Stepwise editing of a nanobody against an activator of Hsp90 ATPase homologue

The target was Activator of Hsp90 ATPase homologue 1/2-like C-terminal domain-containing protein.

Target sequence: MKTTVQTLIDAPIAIVWQAWTTPSHICQWNFAADSWCCPAAEIDLREGGTFSYRMQARDGSMGFDFSGTFTNLIPGSALTFVMEDGREVQVILRQTKEGVLLEETFDNEDQHTAEQQRQGWQAILDNFKQHVESLRS

Starting nanobody, numbered sequentially along the chain: EVQLVESGGGLVQPGGSLRLSCAASGYRFSRYNMGWYRQAPGKGREFVAAIDRTYTPNYADSVKGRFTISRDNSKNTVYLQMNSLRAEDTAVYYCAAVSPDPFALIYWGQGTQVTVSS

A model of the two together, with the target as the first chain:
Amino acid sequence: MKTTVQTLIDAPIAIVWQAWTTPSHICQWNFAADSWCCPAAEIDLREGGTFSYRMQARDGSMGFDFSGTFTNLIPGSALTFVMEDGREVQVILRQTKEGVLLEETFDNEDQHTAEQQRQGWQAILDNFKQHVESLRS
Amino acid sequence: EVQLVESGGGLVQPGGSLRLSCAASGYRFSRYNMGWYRQAPGKGREFVAAIDRTYTPNYADSVKGRFTISRDNSKNTVYLQMNSLRAEDTAVYYCAAVSPDPFALIYWGQGTQVTVSS
């Protein structure tokens, strides 16, 4: 079962792609709630390359690495990766009249409801939008 | 449904020892980072110890050298061995499981009381 989340971003598509794929940007947006942060990110952006983003509670209490392997890459427009547990995620950027539409489609896991998963992934995407749009200033 | 059930709490004298257990069900235990938190009356919940899926432990400074976290994936159980207990260790101890998803959903147990007093 797959779920899609999306956001519309008022920024040039090249900037959206850069913010999605650059470690210093990833650290600014890759968390679902203000009580968490992403203090480190590593990415080898190529087919077969890996990424690892450190997820950490801001109080220092608990953390883990979110990691995966890229299986498909269309530079500037799309990427697909597989998480450590085998779940696939596809990210597609589409230029529209109102801005760049980012669509993120992921395989659901079986320990949470589809709605819990959708809300979690969407919250991170909302942070991404805020981050990218703040770069215009 | 994810369930975490703590046991092993109780009353103990300063300098004594307790071993807490957390029995987990309803999820793939081996995929999750596991941990222990505690909450003293009138205080927020604080981190005690965590153990990742590769068996690597992490401890709060206040318990290093006295507490040992461990896990047995074959029994879906995480343990906290607490030695050299002090009055300030008095709290309700909670087991936690952190999902491996990027939104870091945390499941909590109901807690077990540990009281250190003479």

All structures and binding effects were predicted by computation, and none was measured experimentally.

The first step applied T54G+F103I, in CDR2 and CDR3 respectively, to a starting binder whose contacts could not be reliably modelled. In silico, the pair looked like an upgrade and became the parent sequence. G54 made no persistent contact, while I103 packed against target A32, Q117, G120 and W121. A branched aliphatic side chain plausibly suited this largely nonpolar surface, although neither edit was tested alone.

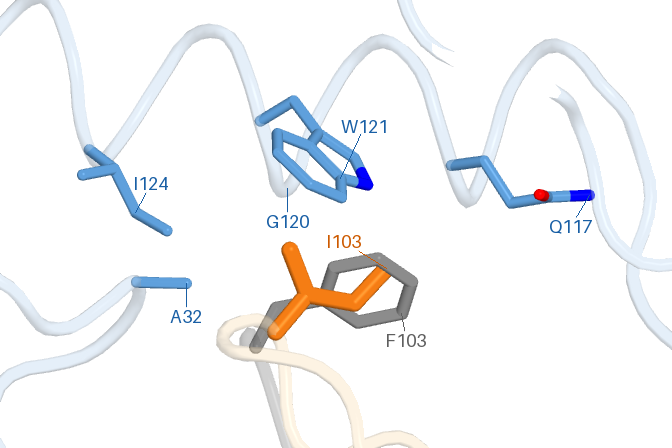
F103I near target A32, Q117, G120 and W121, with the old side chain gray, the new one orange and target residues blue. Dashes in these pictures mark polar contacts in a single prediction; the text goes by what most predictions agree on, which may be fewer bonds.

G26A added a methyl group to a CDR1 glycine that had no stable contact. The predicted interaction was essentially unaffected, and the edit was dropped. A26 only grazed target Q111, and contacts gained elsewhere brought no evident benefit.

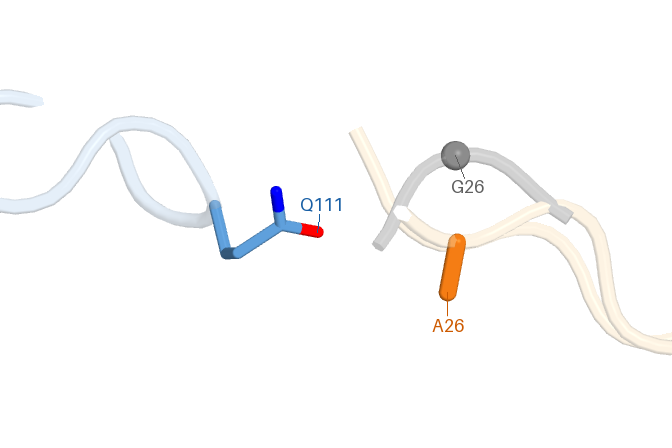
G26A beside target Q111, with the old binder superposed on the new pose.

P102D replaced a CDR3 proline that rested on target F66, W121 and I124. The variant was predicted to bind far less tightly than the parent sequence and was discarded. No reliable pose remained, probably because a carboxylate is costly to bury among hydrophobic side chains.

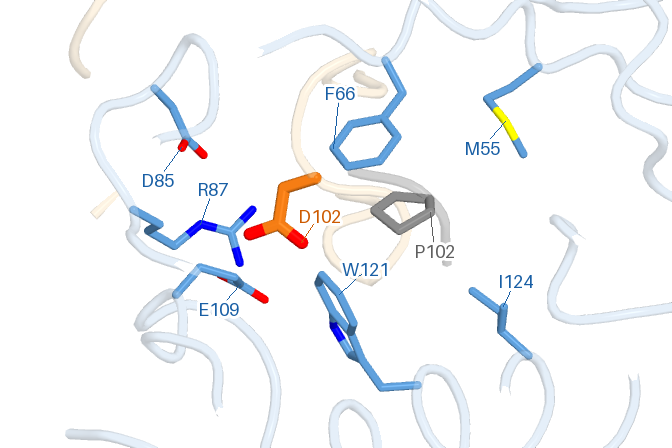
P102D superposed on the earlier pose, near target F66, W121 and I124.

L105H changed a CDR3 leucine lying against target H112. The computed result was a near tie, so leucine stayed. Histidine packed on the same residue, suggesting that this contact tolerated either an aliphatic chain or a polar ring.

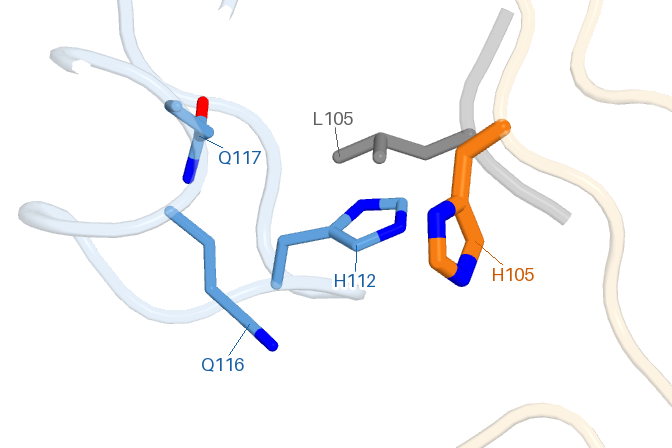
L105H with target H112, Q116 and Q117.

Y107D removed a CDR3 tyrosine that hydrogen-bonded to target E109 and packed on Q111 and H112. Interaction was predicted to be favoured, and the edit was carried forward. D107 both touched and hydrogen-bonded to target H112, while binder V98 gained packing on target W36. A short hydrogen-bond acceptor may have suited the histidine, though both bonding to H112 and the V98 contact had appeared in neutral variants.

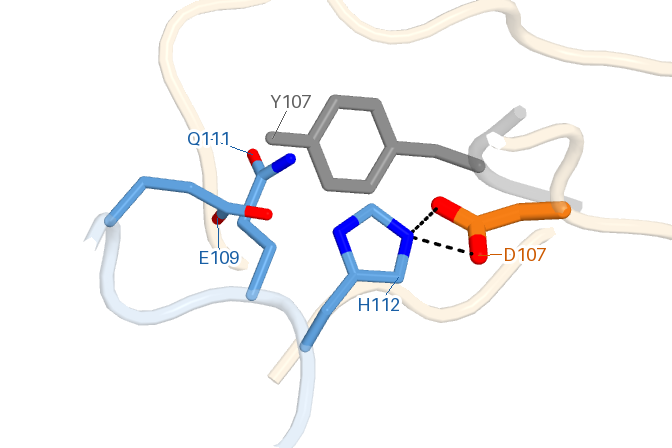
Y107D with target E109, Q111 and H112.

A104G deleted a CDR3 methyl group that sat against target W36 and F64. Modelled binding was weaker than for the parent sequence, which kept alanine. Glycine scarcely reached W36, and binder N58 lost its hydrogen bond to the backbone of target S61. Reduced packing and a more flexible loop were likely causes.

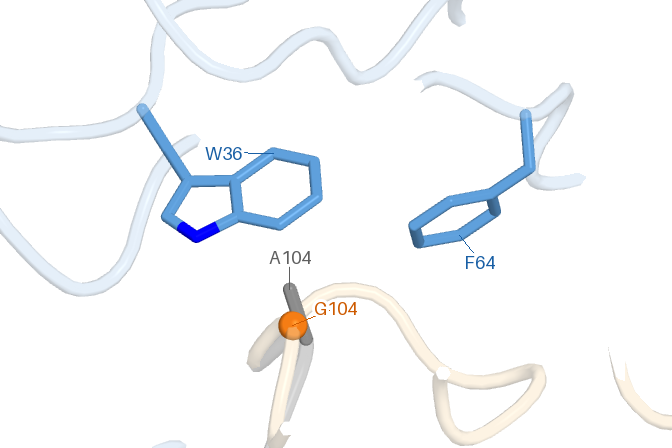
A104G with target W36 and F64.

I103L exchanged the isoleucine contacting target A32, Q117, G120 and W121 for its isomer. Checked in silico, it made little difference and was not adopted. Leucine retained all but A32, whose backbone now hydrogen-bonded to that of binder P102. Nonpolar bulk seemed to matter more than the position of the branch.

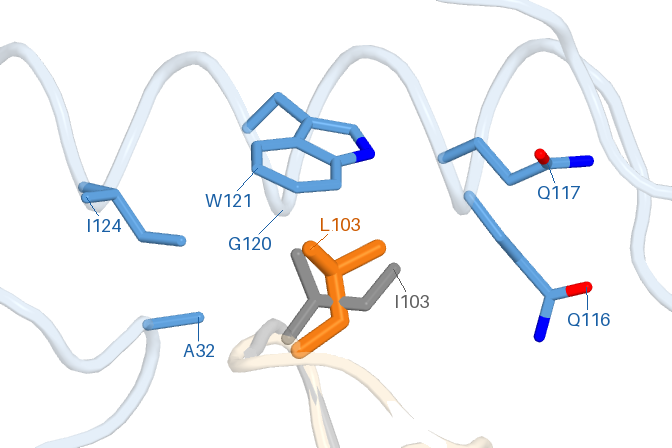
I103L with target A32, Q117, G120 and W121.

P100K altered a CDR3 proline in marginal contact with target F64 and F66. The model disfavoured the interaction, and proline was retained. Lysine packed on F64 and formed a salt bridge with target E84, so its contacts did not explain the decline. Proline may have helped hold the loop in shape.

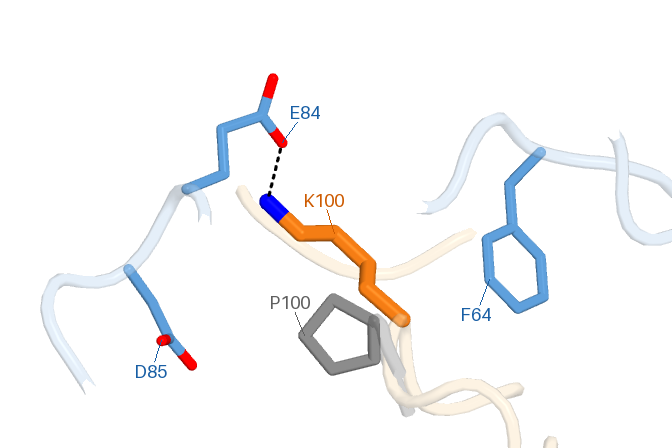
P100K with target F64, E84 and D85.

D101V replaced the CDR3 aspartate that formed a salt bridge with target R87. The variant was expected to bind less tightly than the parent sequence and was rejected. Valine only brushed target F66, M83 and R87, apparently giving up a polar interaction for little packing in return.

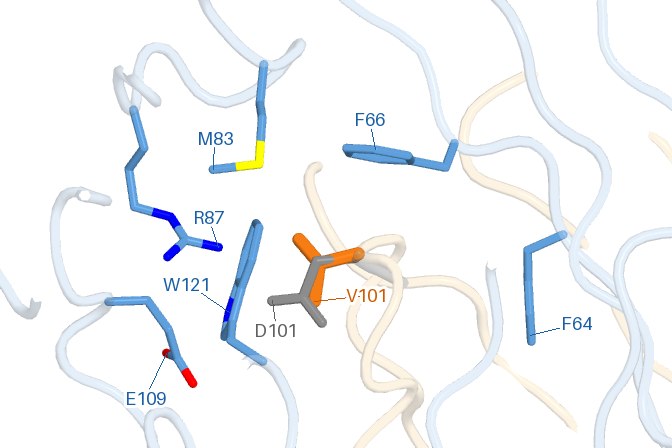
D101V with target F66, M83 and R87.

D101L+P102N changed both that aspartate and the proline then packed on target M55, F66, W121 and I124. The computed outcome was roughly even, and neither edit was kept. L101 lay against target E84 and D85 and hydrogen-bonded to R87 through its own backbone, while N102 hydrogen-bonded to target E109 and H112. These contacts may have offset the losses, suggesting that neither original side chain was indispensable.

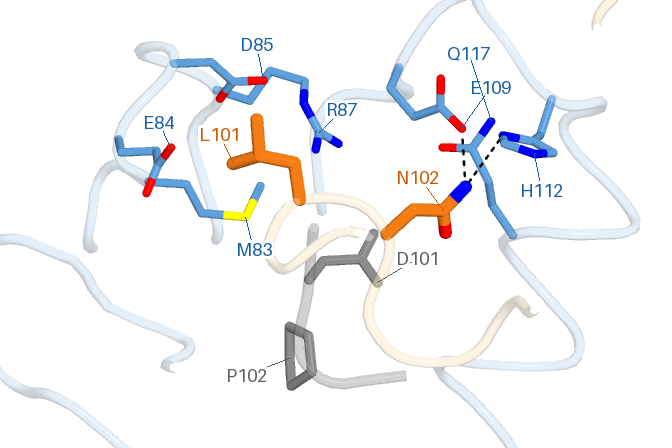
D101L+P102N near target E84, D85, R87, E109 and H112, with the old binder superposed on the new pose.

N33V changed a CDR1 asparagine that packed on target F64. Interaction was strongly favoured in the prediction, and valine joined the parent sequence. V33 contacted target M62 as well as F64. The likely reason was that a nonpolar side chain could cover this hydrophobic strand without the cost of desolvating an amide.

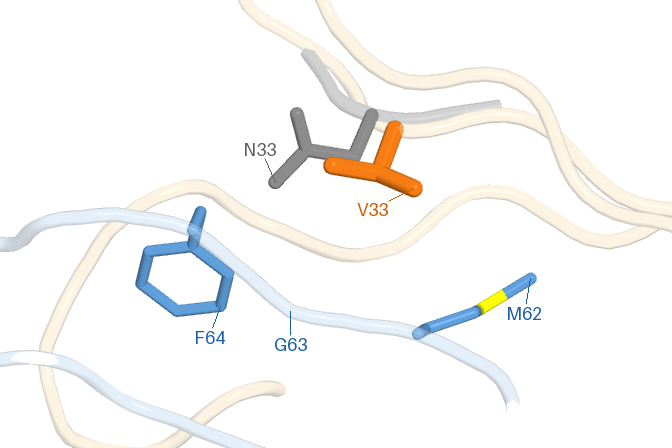
N33V with target M62, G63 and F64.

P102A returned to the proline resting on target F66, W121 and I124. The variant was predicted to bind more tightly than the parent sequence and replaced it. Alanine made only faint contact with target E109 and H112. Binder R28 gained a backbone hydrogen bond to target Q111, while binder D101 lost its salt bridge and approached the like-charged target D85. These contacts did not readily explain the gain; a small, uncharged residue perhaps let the loop settle differently.

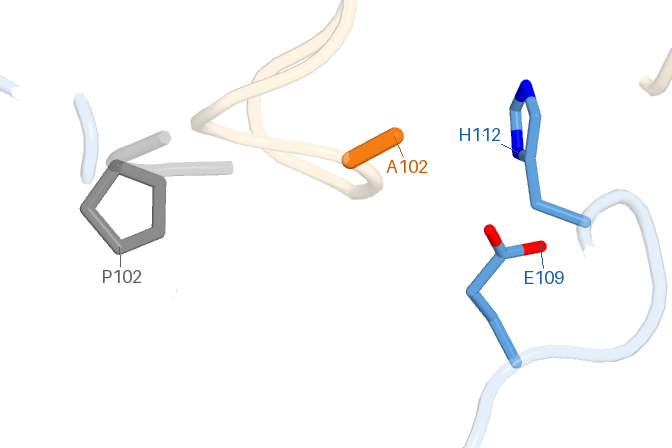
P102A near target E109 and H112, with the old binder superposed on the new pose.

N58R replaced a CDR2 asparagine hydrogen-bonded to the backbone of target G60 and S61. In silico it looked neutral, and asparagine remained. Arginine kept only the bond to G60, which suggested that either polar side chain could serve this loop.

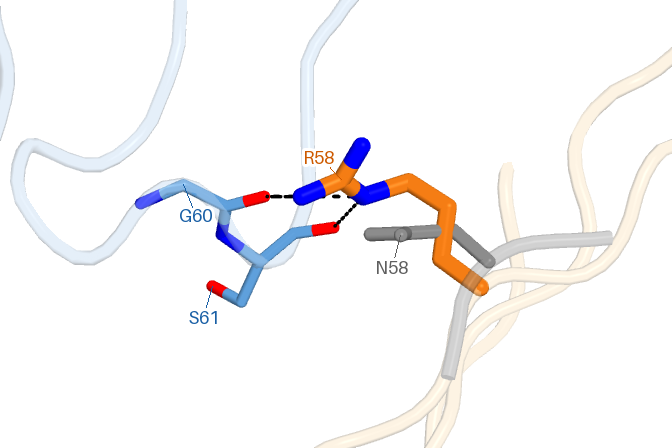
N58R with target G60 and S61.

R28L+D101N altered two charged residues. R28, in CDR1, formed a salt bridge with target D110 and engaged Q111, while D101 touched target D85 and bonded to R87 through its own backbone. The predicted interaction was disfavoured, and the pair was set aside. L28 had no lasting contact, and N101 packed on target F66. Binder R31 also lost its salt bridge to target E84, and binder Y32 its hold on Q111. Weakened CDR1 anchoring was a plausible cause, but the edits could not be separated.

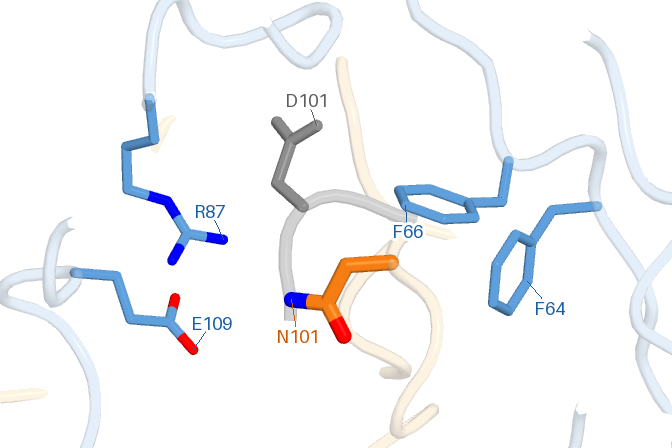
D101N near target F64, F66 and R87, with the old binder superposed on the new pose.

Y27L changed a CDR1 tyrosine that only skimmed target Q111. Modelled binding was about as tight as for the parent sequence, which stood unchanged. Leucine made the same slight contact, consistent with a peripheral position.

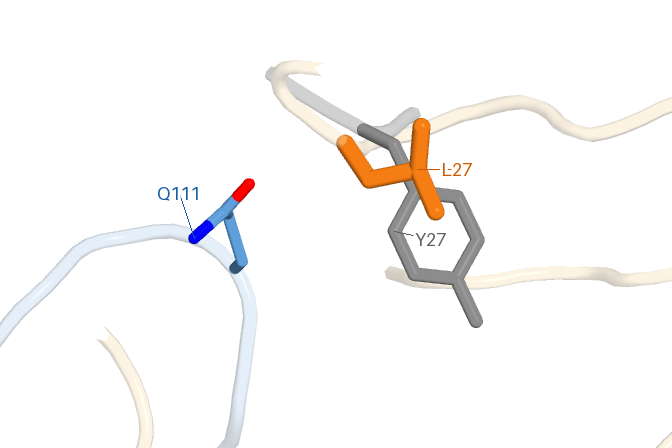
Y27L beside target Q111.

R28L+D107E removed the arginine contacting target D110 and Q111 and lengthened the aspartate bonded to target H112. Computationally the pair looked like a downgrade and was not retained. The pose shifted, L28 again lacked a stable partner, E107 hardly reached Q111 and H112, and the salt bridge from binder R31 to target E84 disappeared. Both variants containing R28L had declined, which implicated the arginine's loss without isolating it.

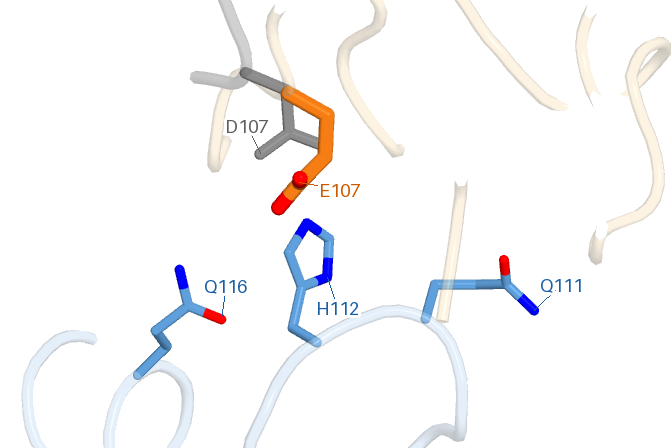
D107E with target Q111, H112 and Q116.

The best design overall carried N33V+T54G+P102A+F103I+Y107D. It had a confidently modelled interface and was predicted to bind far better than the starting nanobody.

Final sequence: EVQLVESGGGLVQPGGSLRLSCAASGYRFSRYVMGWYRQAPGKGREFVAAIDRGYTPNYADSVKGRFTISRDNSKNTVYLQMNSLRAEDTAVYYCAAVSPDAIALIDWGQGTQVTVSS

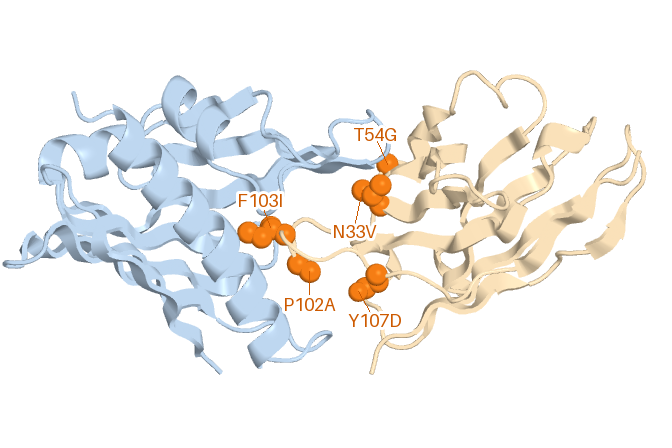
The final complex, with the target pale blue, the binder pale orange and side chains differing from the start shown as orange spheres.

The predictions favoured a binder that covered the target's hydrophobic surface with aliphatic side chains. In the final model, binder V33 and V98 lay on target M62, with V98 also reaching W36 and F64. Binder I103 occupied the patch of target M55, F64, F66, W121 and I124, much of it previously covered by P102. Proline was preferred to lysine at binder position 100, alanine to proline at 102, and alanine to glycine at 104.

Around this core, the favoured design offered complementary polar groups: binder R28 for target D110, R31 and R53 for target E84, a hydrogen-bond donor at 58 for the G60 and S61 backbone, and aspartate at 107 for target H112. Binder positions 26, 27 and 105 tolerated the substitutions tried. The predictions argued most strongly against aspartate at 102, also against valine at 101, and more tentatively against removing R28.